# A nanobody against a Micrococcales restriction endonuclease

The target was a restriction endonuclease from Micrococcales: MPPNHYRAGADFEREVRAHLIRHGYEVIRSAGSKTKVDLLAFKTGQVLVIQCKRNGSLPPAERVEVRRIAALIPTALPLLAARPGITFNMLTGDGPHDRTPWAPDPKETP

The starting nanobody, numbered sequentially rather than by an antibody scheme, was: QVQLQESGGGLVQAGSSLRLACAATGSNLIILYGGWYRQAPGKQRGMVAIINFFGTAEYADSVKGRFTISRDNAKNTVYLQMNSLKPEDTATYYCHALVLVDPGTPSSQRSYWGQGTQVTVSS

In silico complex, binder last:
Amino acid sequence: MPPNHYRAGADFEREVRAHLIRHGYEVIRSAGSKTKVDLLAFKTGQVLVIQCKRNGSLPPAERVEVRRIAALIPTALPLLAARPGITFNMLTGDGPHDRTPWAPDPKETP
Amino acid sequence: QVQLQESGGGLVQAGSSLRLACAATGSNLIILYGGWYRQAPGKQRGMVAIINFFGTAEYADSVKGRFTISRDNAKNTVYLQMNSLKPEDTATYYCHALVLVDPGTPSSQRSYWGQGTQVTVSS
């Protein structure tokens, strides 16, 4: 049986969560389909407010909501996670093209 | 290389105003958030004000109503307007910023501190 879009989206959210954990974030994943954002990630001095859309298409109301939530927190960034692989963009405005590529810091090694 | 350059410190009388500036120098960067911290001799460094990407500010209680943080994204500069200065505001003021370097490519954020600027307020 082929996976449905809900399962594929939830799998992607878990993949993004694991990726950020590897980069030193604590990550809380929202439950259910009625939540305002998919992931909240944080570490000392930074919060990430993240919506995951595999196809990179985030509806206008969702773009506004992610940015509104991030604006409440002094160190928060509004992010969209998408395919291919895991690609992050910071939502620099409410428009569909108001995006800037972003990546977490590489984990330091001795 | 990215550097944070503070300016605007000095010696002033109580009740005076100063405006500190913190300019991020380098090419192809965005300040994600910034702030001002201060440290007096024998004290720990403390937050004075921070400003996020959206321009939302937070202040230490001791400066609220007297200090205003702002940012100019075109100049990659964060400002601290300090009004009604008191002798208790005497400290070295440090700029901090989280900066996204090379935002046109997959890029990473990095934290920077300035070297500090002295503010001295005499009675």
């Amino acid at each position: 049986m082929p996976p449905n879009h809900y399962r594929a989206g939830a799998d992607f959210e878990r993949e993004v969560r694991a990726h950020l954990i590897r980069h030193g974030y604590e990550v809380i994943r929202s439950a259910g389909s009625k939540t305002k954002v998919d992931l909240l990630a944080f570490k000392t001095g930074q919060v990430l407010v993240i919506q995951c859309k595999r196809n990179g298409s985030l509806p206008p109301a969702e773009r506004v909501e992610v940015r509104r939530i991030a604006a409440l927190i002094p160190t928060a960034l509004p992010l969209l996670a998408a395919r291919p692989g895991i690609t992050f963009n910071m939502l620099t405005g409410d428009g569909p093209h108001d995006r800037t590529p972003w990546a977490p810091d590489p984990k330091e090694t001795p | 290389q990215v550097q944070l350059q503070e300016s605007g410190g000095g010696l002033v009388q109580a009740g005076s105003s100063l405006r500190l500036a913190c300019a991020a120098t380098g090419s192809n960067l965005i300040i994600l958030y910034g702030g001002w911290y201060r440290q007096a001799p024998g004290k720990q460094r403390g937050m004075v004000a921070i400003i996020n990407f959206f321009g939302t500010a937070e202040y230490a209680d001791s400066v609220k109503g007297r200090f205003t943080i702002s940012r100019d994204n075109a100049k990659n500069t964060v400002y601290l307007q300090m009004n009604s200065l008191k002798p208790e505001d005497t400290a070295t003021y440090y700029c901090h910023a989280l900066v996204l370097v090379d935002p046109g490519t997959p890029s990473s954020q990095r934290s920077y501190w300035g070297q500090g600027t002295q503010v001295t307020v005499s009675s």

All structures and binding outcomes described here were computed, not measured.

## 1. Y33E

The starting design served as the first parent, the design that a variant had to surpass for its changes to be kept. Its CDR1 residue Y33, here changed to glutamate, hydrogen-bonded to the backbone of target G45 and rested against T75. Predicted binding was greatly reduced, and the variant could not be placed reliably on the target. Glutamate probably could neither supply the ring's packing nor reproduce the hydroxyl's bond.

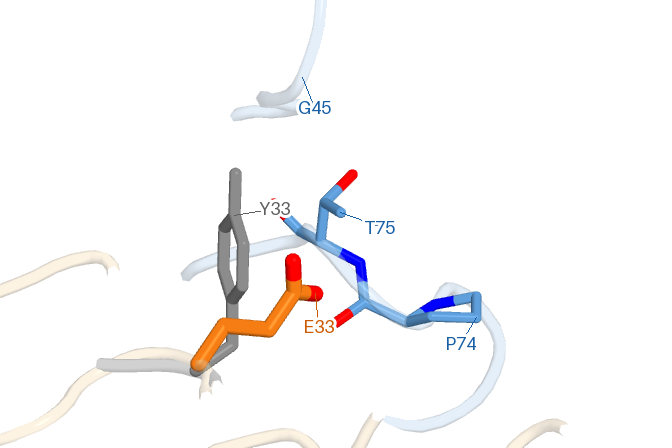
Y33E laid onto the parent's pose, with the old side chain gray, the new one orange and target G45, P74 and T75 blue. In every panel, a dashed line is a polar contact in that particular model; some don't hold up in repeat predictions, and the text doesn't count them.

## 2. P106V

Binder P106, in CDR3, had no consistent contact with the target. Changing it to valine was predicted to be harmful and left the binding mode uncertain. No lost contact explained this, although proline restricts the backbone and may have helped to shape the loop.

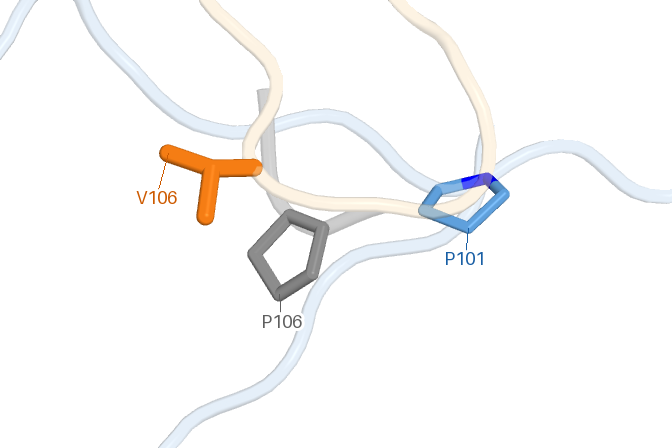
The binder's P106V change near target P101.

## 3. T56F and S108W

This variant placed aromatic rings at two small polar positions of the binder. T56 in CDR2 had hydrogen-bonded to the backbone of target A71, while S108 in CDR3 only grazed target A103 and D105. Together the changes sharply reduced predicted binding, and no dependable complex emerged. Phenylalanine cannot make threonine's side-chain bond, and tryptophan may have crowded its neighbors, but the two effects could not be separated.

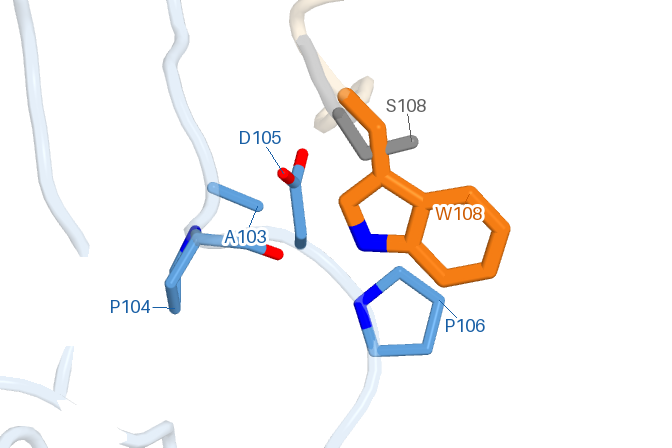
S108W beside target A103, P104, D105 and P106.

## 4. R110P

Proline replaced binder R110, a CDR3 residue with no regular partner on the target. The change was predicted to be very harmful, with the nanobody's placement left in doubt. The cause may have been indirect: proline removes a backbone NH and limits the available angles, which could have disturbed the neighboring Q109 and its bonds to target Q46 and W102.

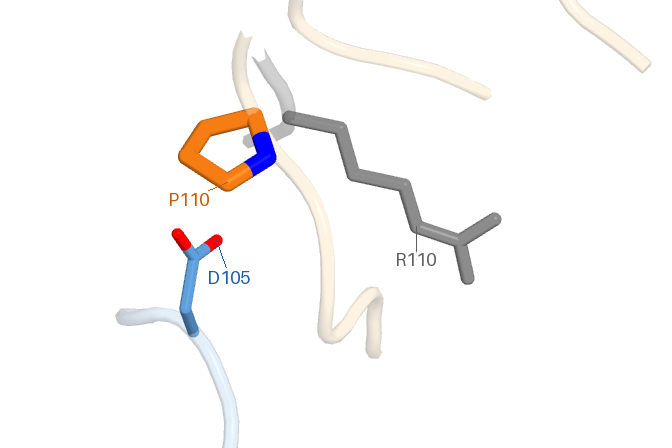
R110P laid onto the parent's pose, with target D105.

## 5. T105I

Binder T105, also in CDR3, made no lasting contact with the target and was changed to isoleucine. A large reduction in predicted binding followed, without a trustworthy bound structure. The contacts offered no explanation. Possibly the loop depended on a small polar residue at this point.

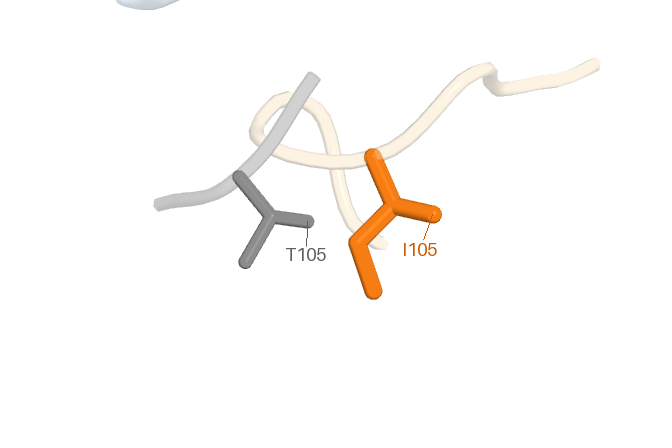
T105I, with no target residue near enough to be drawn.

## 6. F54D

In CDR2, binder F54 lay against target R67, A70 and A71 on a helix and P78 on a strand. Substituting aspartate was predicted to be severely harmful, and the variant had no well-defined position on the target. The nearby arginine might have seemed to invite an acid, but alanine and proline offer nonpolar surface. A short, charged side chain probably covered that surface poorly and was costly to remove from water.

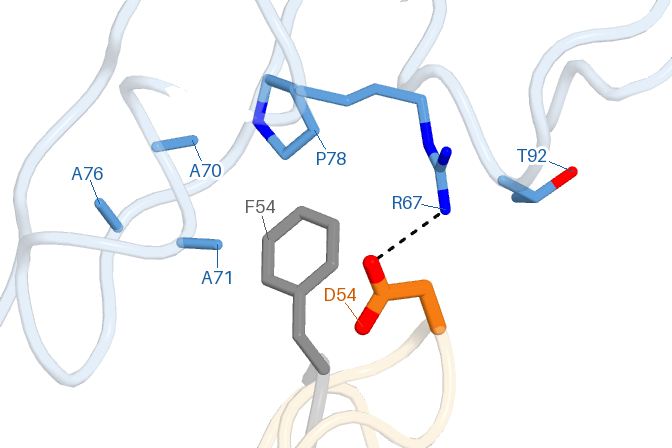
F54D among target R67, A70, A71 and P78.

## 7. L100Y

Binder L100 in CDR3, which leaned on target W102, became tyrosine. Predicted binding was reduced, and the modelled complex was too uncertain to assign new contacts. Although aromatic rings often pair well with tryptophan, this one may have been too bulky or rigid for the space that leucine occupied.

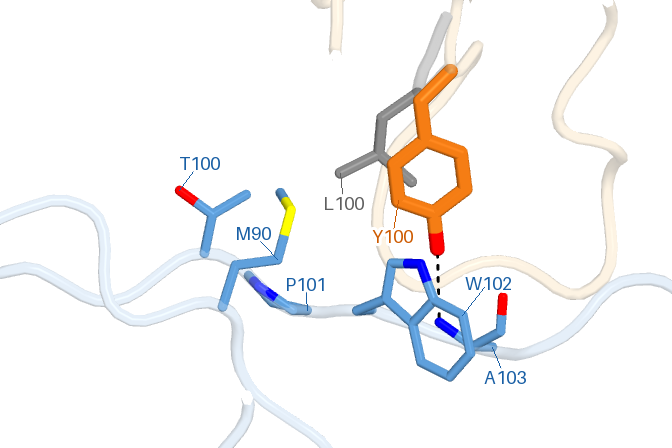
L100Y with target M90, T100, P101 and W102.

## 8. S108D

Aspartate took the place of binder S108, the CDR3 serine that brushed target A103 and D105. This was predicted to be harmful, and no clear binding mode was found. Repulsion from target D105 was a plausible cause. The earlier tryptophan variant was also compatible with a preference for a small neutral residue here, though its second change weakened that evidence.

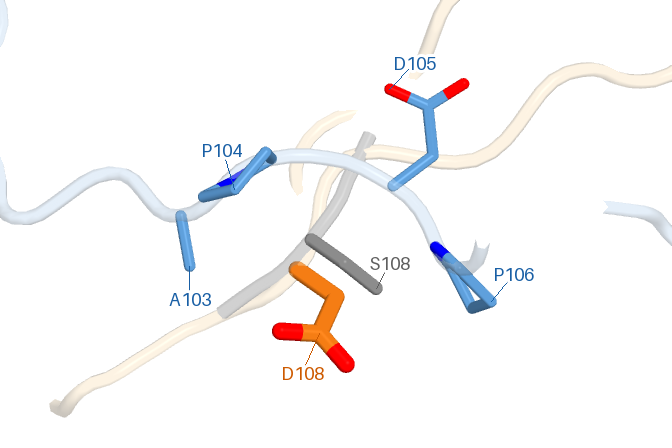
S108D beside target A103, P104, D105 and P106.

## 9. L100Q

The binder's L100, in contact with target W102, was changed to glutamine. Predicted binding was strongly reduced, leaving no reliable picture of the interface. Glutamine is close to leucine in size, so its polar amide was a likelier cause than crowding.

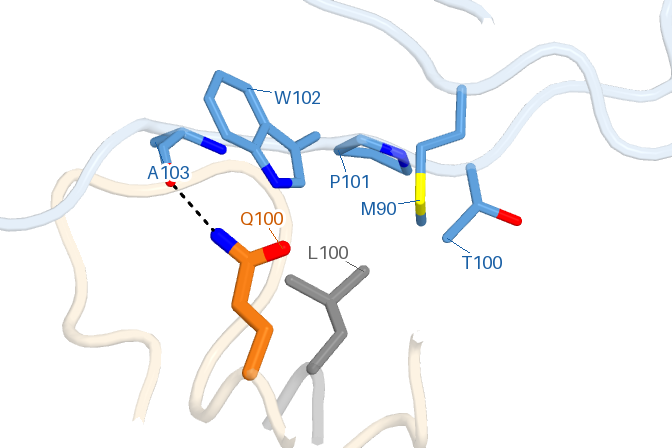
L100Q with target M90, T100, P101 and W102.

## 10. P103N

Binder P103 in CDR3 sat against target T100. Its replacement by asparagine was predicted to be harmless, with binding about unchanged. N103 found no steady partner and binder I50 lost target P74, but binder L100 and D102 now touched target T100, and binder P106 met target P101. The gains apparently offset the losses. With no clear advantage to the variant, the starting design remained the parent.

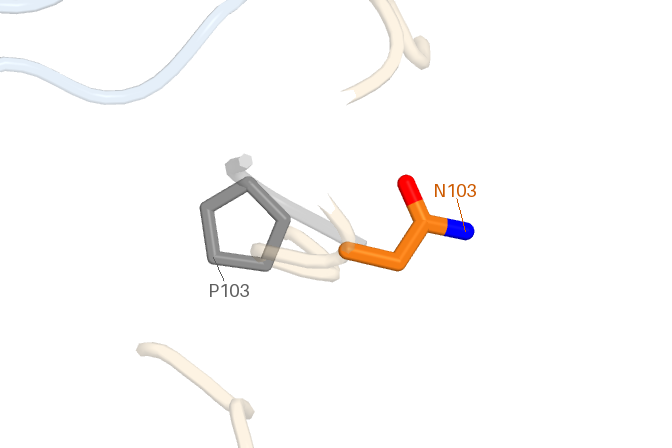
P103N with the parent laid onto the variant's pose and no target residue close enough to be drawn.

## 11. L100H

Histidine was substituted for binder L100, the CDR3 neighbor of target W102. The change was predicted to be highly harmful and gave no convincing complex. Like glutamine, histidine brought polar atoms to a nonpolar contact. The milder penalty for tyrosine, with its larger hydrophobic face, suggested that polarity mattered more here than the presence of a ring.

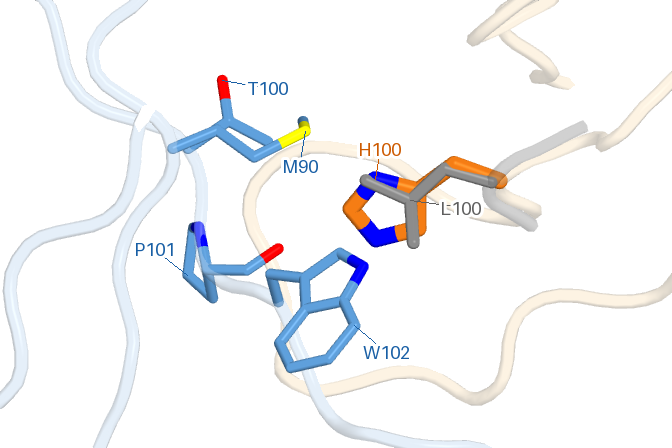
L100H with target M90, T100, P101 and W102.

## 12. N52L

Binder N52 in CDR2 hydrogen-bonded to the backbone of target A71 and touched P74. With leucine in its place, predicted binding was greatly reduced and the bound arrangement became uncertain. Leucine resembles asparagine in shape, but its side chain cannot form hydrogen bonds. The amide therefore probably anchored CDR2 to the target's main chain.

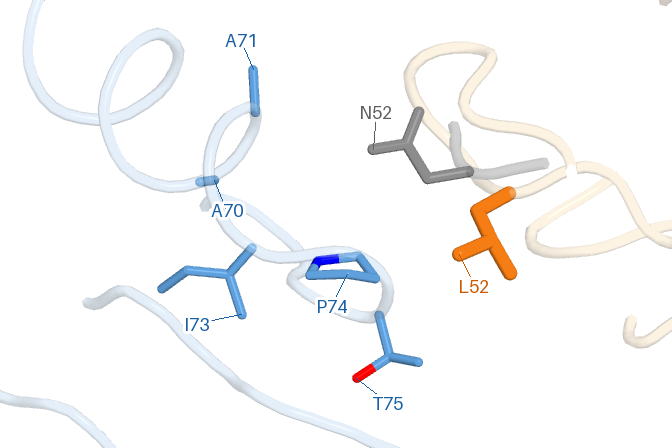
N52L near target A70, A71, I73, P74 and T75.

## 13. L100M

Methionine replaced binder L100 at its CDR3 contact with target W102. Predicted binding was improved, and this variant became the parent. M100 kept W102 and also reached target M90, while binder S107 and Q109 gained hydrogen bonds to the backbone of target A103. Set beside tyrosine, glutamine and histidine, the result suggested a site suited to a flexible nonpolar chain, with unbranched methionine reaching farther than leucine.

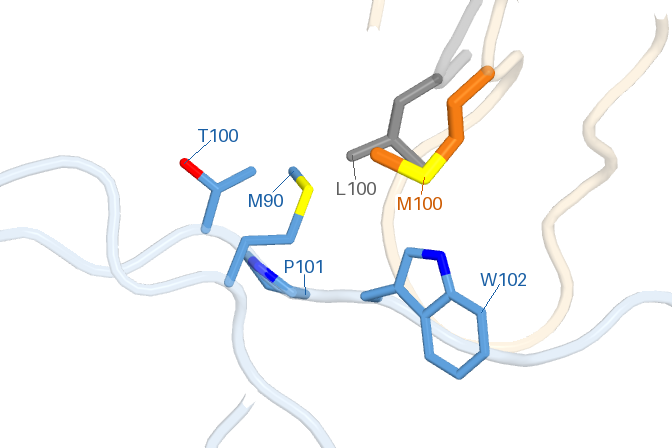
L100M with target M90, T100, P101 and W102.

## 14. E58F

In the new parent, CDR2 residue E58 touched only target P74. Changing it to phenylalanine was predicted to be very helpful, and the change was carried forward with M100.

The ring spread across target L72, I73 and P74, where a helix gives way to a loop. Binder N52 gained a hydrogen bond to the backbone of target I73. In CDR3, binder P106 met the target's own P106 and the S108 backbone bonded to target D105, while the bonds from binder S107 to target A103 and from binder Q109 to target D105 were lost. The likeliest source of the gain was that a hydrophobic patch now faced a ring instead of a charge.

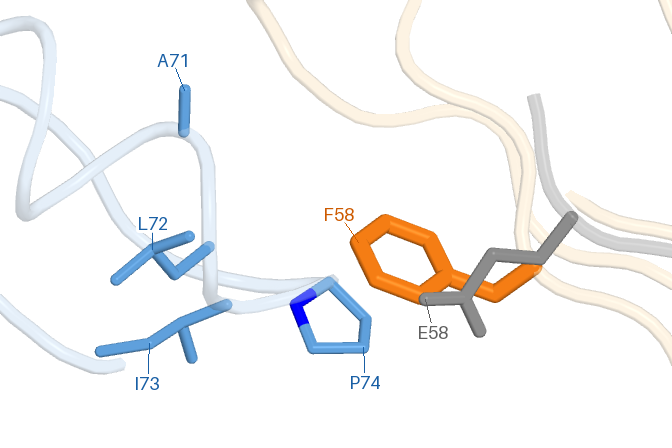
E58F with target A71, L72, I73 and P74.

## 15. F54L and S107F

Leucine replaced binder F54, which covered target R67, A70, A71 and P78, and phenylalanine replaced binder S107, whose backbone bonded to target D105. The pair improved predicted binding, and both changes passed into the parent.

L54 touched the same residues as the ring had, suggesting, alongside the aspartate result, that the site needed nonpolar rather than specifically aromatic character. F107 kept the backbone bond and lay along target P106, E108, T109 and P110 in the C-terminal tail. Binder T56 also regained its bond to the backbone of target A71. The added packing on the tail may have driven the improvement, but neither change was tried alone.

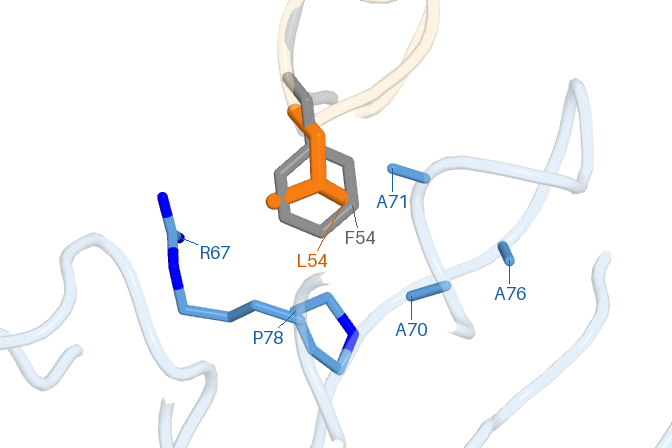
F54L among target R67, A70, A71 and P78.

## 16. F58W and G104L

Binder F58, resting on target L72, I73 and P74, was enlarged to tryptophan. In the same variant, CDR3 residue G104, which shared a main-chain hydrogen bond with target P101, became leucine. Predicted binding was heavily reduced, and no credible complex was obtained. Tryptophan may have been too large for the patch, or the loop may have needed glycine's freedom to present its backbone. Either change, or both, could have been responsible.

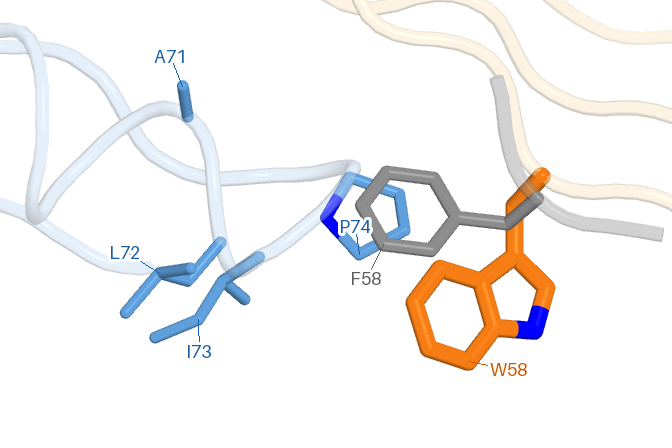
F58W with target A71, L72, I73 and P74.

## 17. F53Y and L98E

Tyrosine replaced binder F53, which projected from CDR2 onto target L77, P78, M90 and T92. Glutamate replaced binder L98, a CDR3 residue in only glancing contact with target G45 and Q46. The combination was predicted to be harmful and was not kept.

Y53 retained the same partners, E98 had no persistent contact, and binder F107 lost target E108, T109 and P110. A charge at position 98 may have shifted CDR3 away from the tail, although a cost from the new hydroxyl at position 53 could not be excluded.

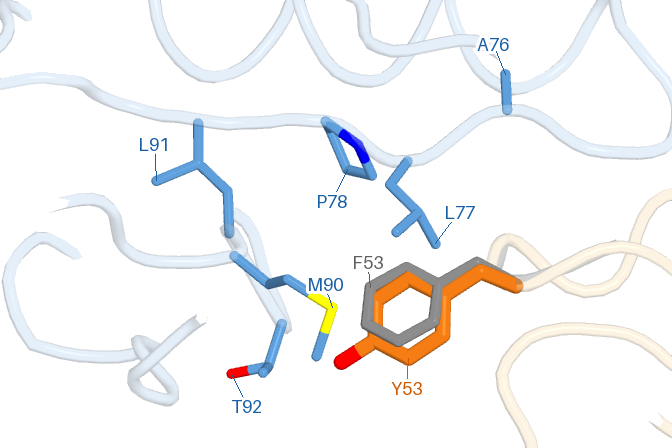
F53Y with target L77, P78, M90 and T92.

## 18. F58E

Binder F58, spanning target L72, I73 and P74, was returned to its original glutamate. The reversal greatly reduced predicted binding. E58 touched only P74, and binder F53 lost its contact with target P78. This single change mirrored the earlier gain and supported the inference that covering the hydrophobic patch mattered, even with L54 and F107 present.

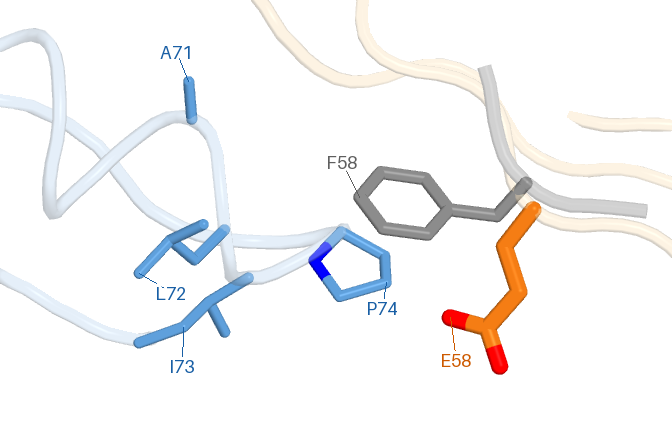
F58E with target A71, L72, I73 and P74.

## What the target favored

The best design carried F54L, E58F, L100M and S107F. Its predicted binding was greatly improved over the start, and its interface was modelled with confidence.

Its sequence was: QVQLQESGGGLVQAGSSLRLACAATGSNLIILYGGWYRQAPGKQRGMVAIINFLGTAFYADSVKGRFTISRDNAKNTVYLQMNSLKPEDTATYYCHALVMVDPGTPFSQRSYWGQGTQVTVSS

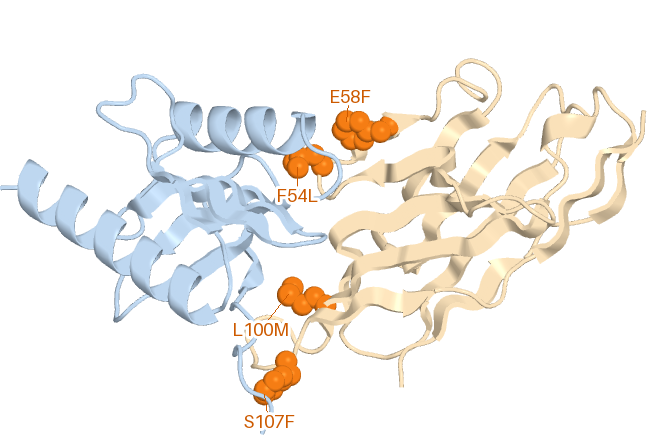
The whole final complex, with the target pale blue, the binder pale orange and the side chains that differ from the start as orange spheres.

The predictions favored nonpolar side chains on several patches of the target. The clearest case was phenylalanine at binder position 58, over target L72, I73 and P74. Binder position 54 accepted leucine or phenylalanine against the target helix, and binder F53 covered target L77, P78, M90 and T92. Methionine was the best residue tried at binder position 100, where its partner in the final complex was target M90. Binder F107 extended the interface onto the target's tail, although its benefit was seen only together with L54.

Hydrogen bonds, many to the target's backbone, accompanied this packing. The predictions favored keeping binder Y33 for target G45 and binder N52 for target A71 and I73. The best design also bonded through T56 to target A71, through Q109 to target Q46, W102 and A103, and through the CDR3 backbone to target P101 and D105, though these contributions were not isolated.

The predictions disfavored acids at binder positions 33, 54, 58 and 108, polar or ring-bearing replacements at 100, and loss of the amide at 52. They also argued for caution at binder T105, P106 and R110, where changes reduced predicted binding even though the original residues had no steady contact with the target in the starting complex.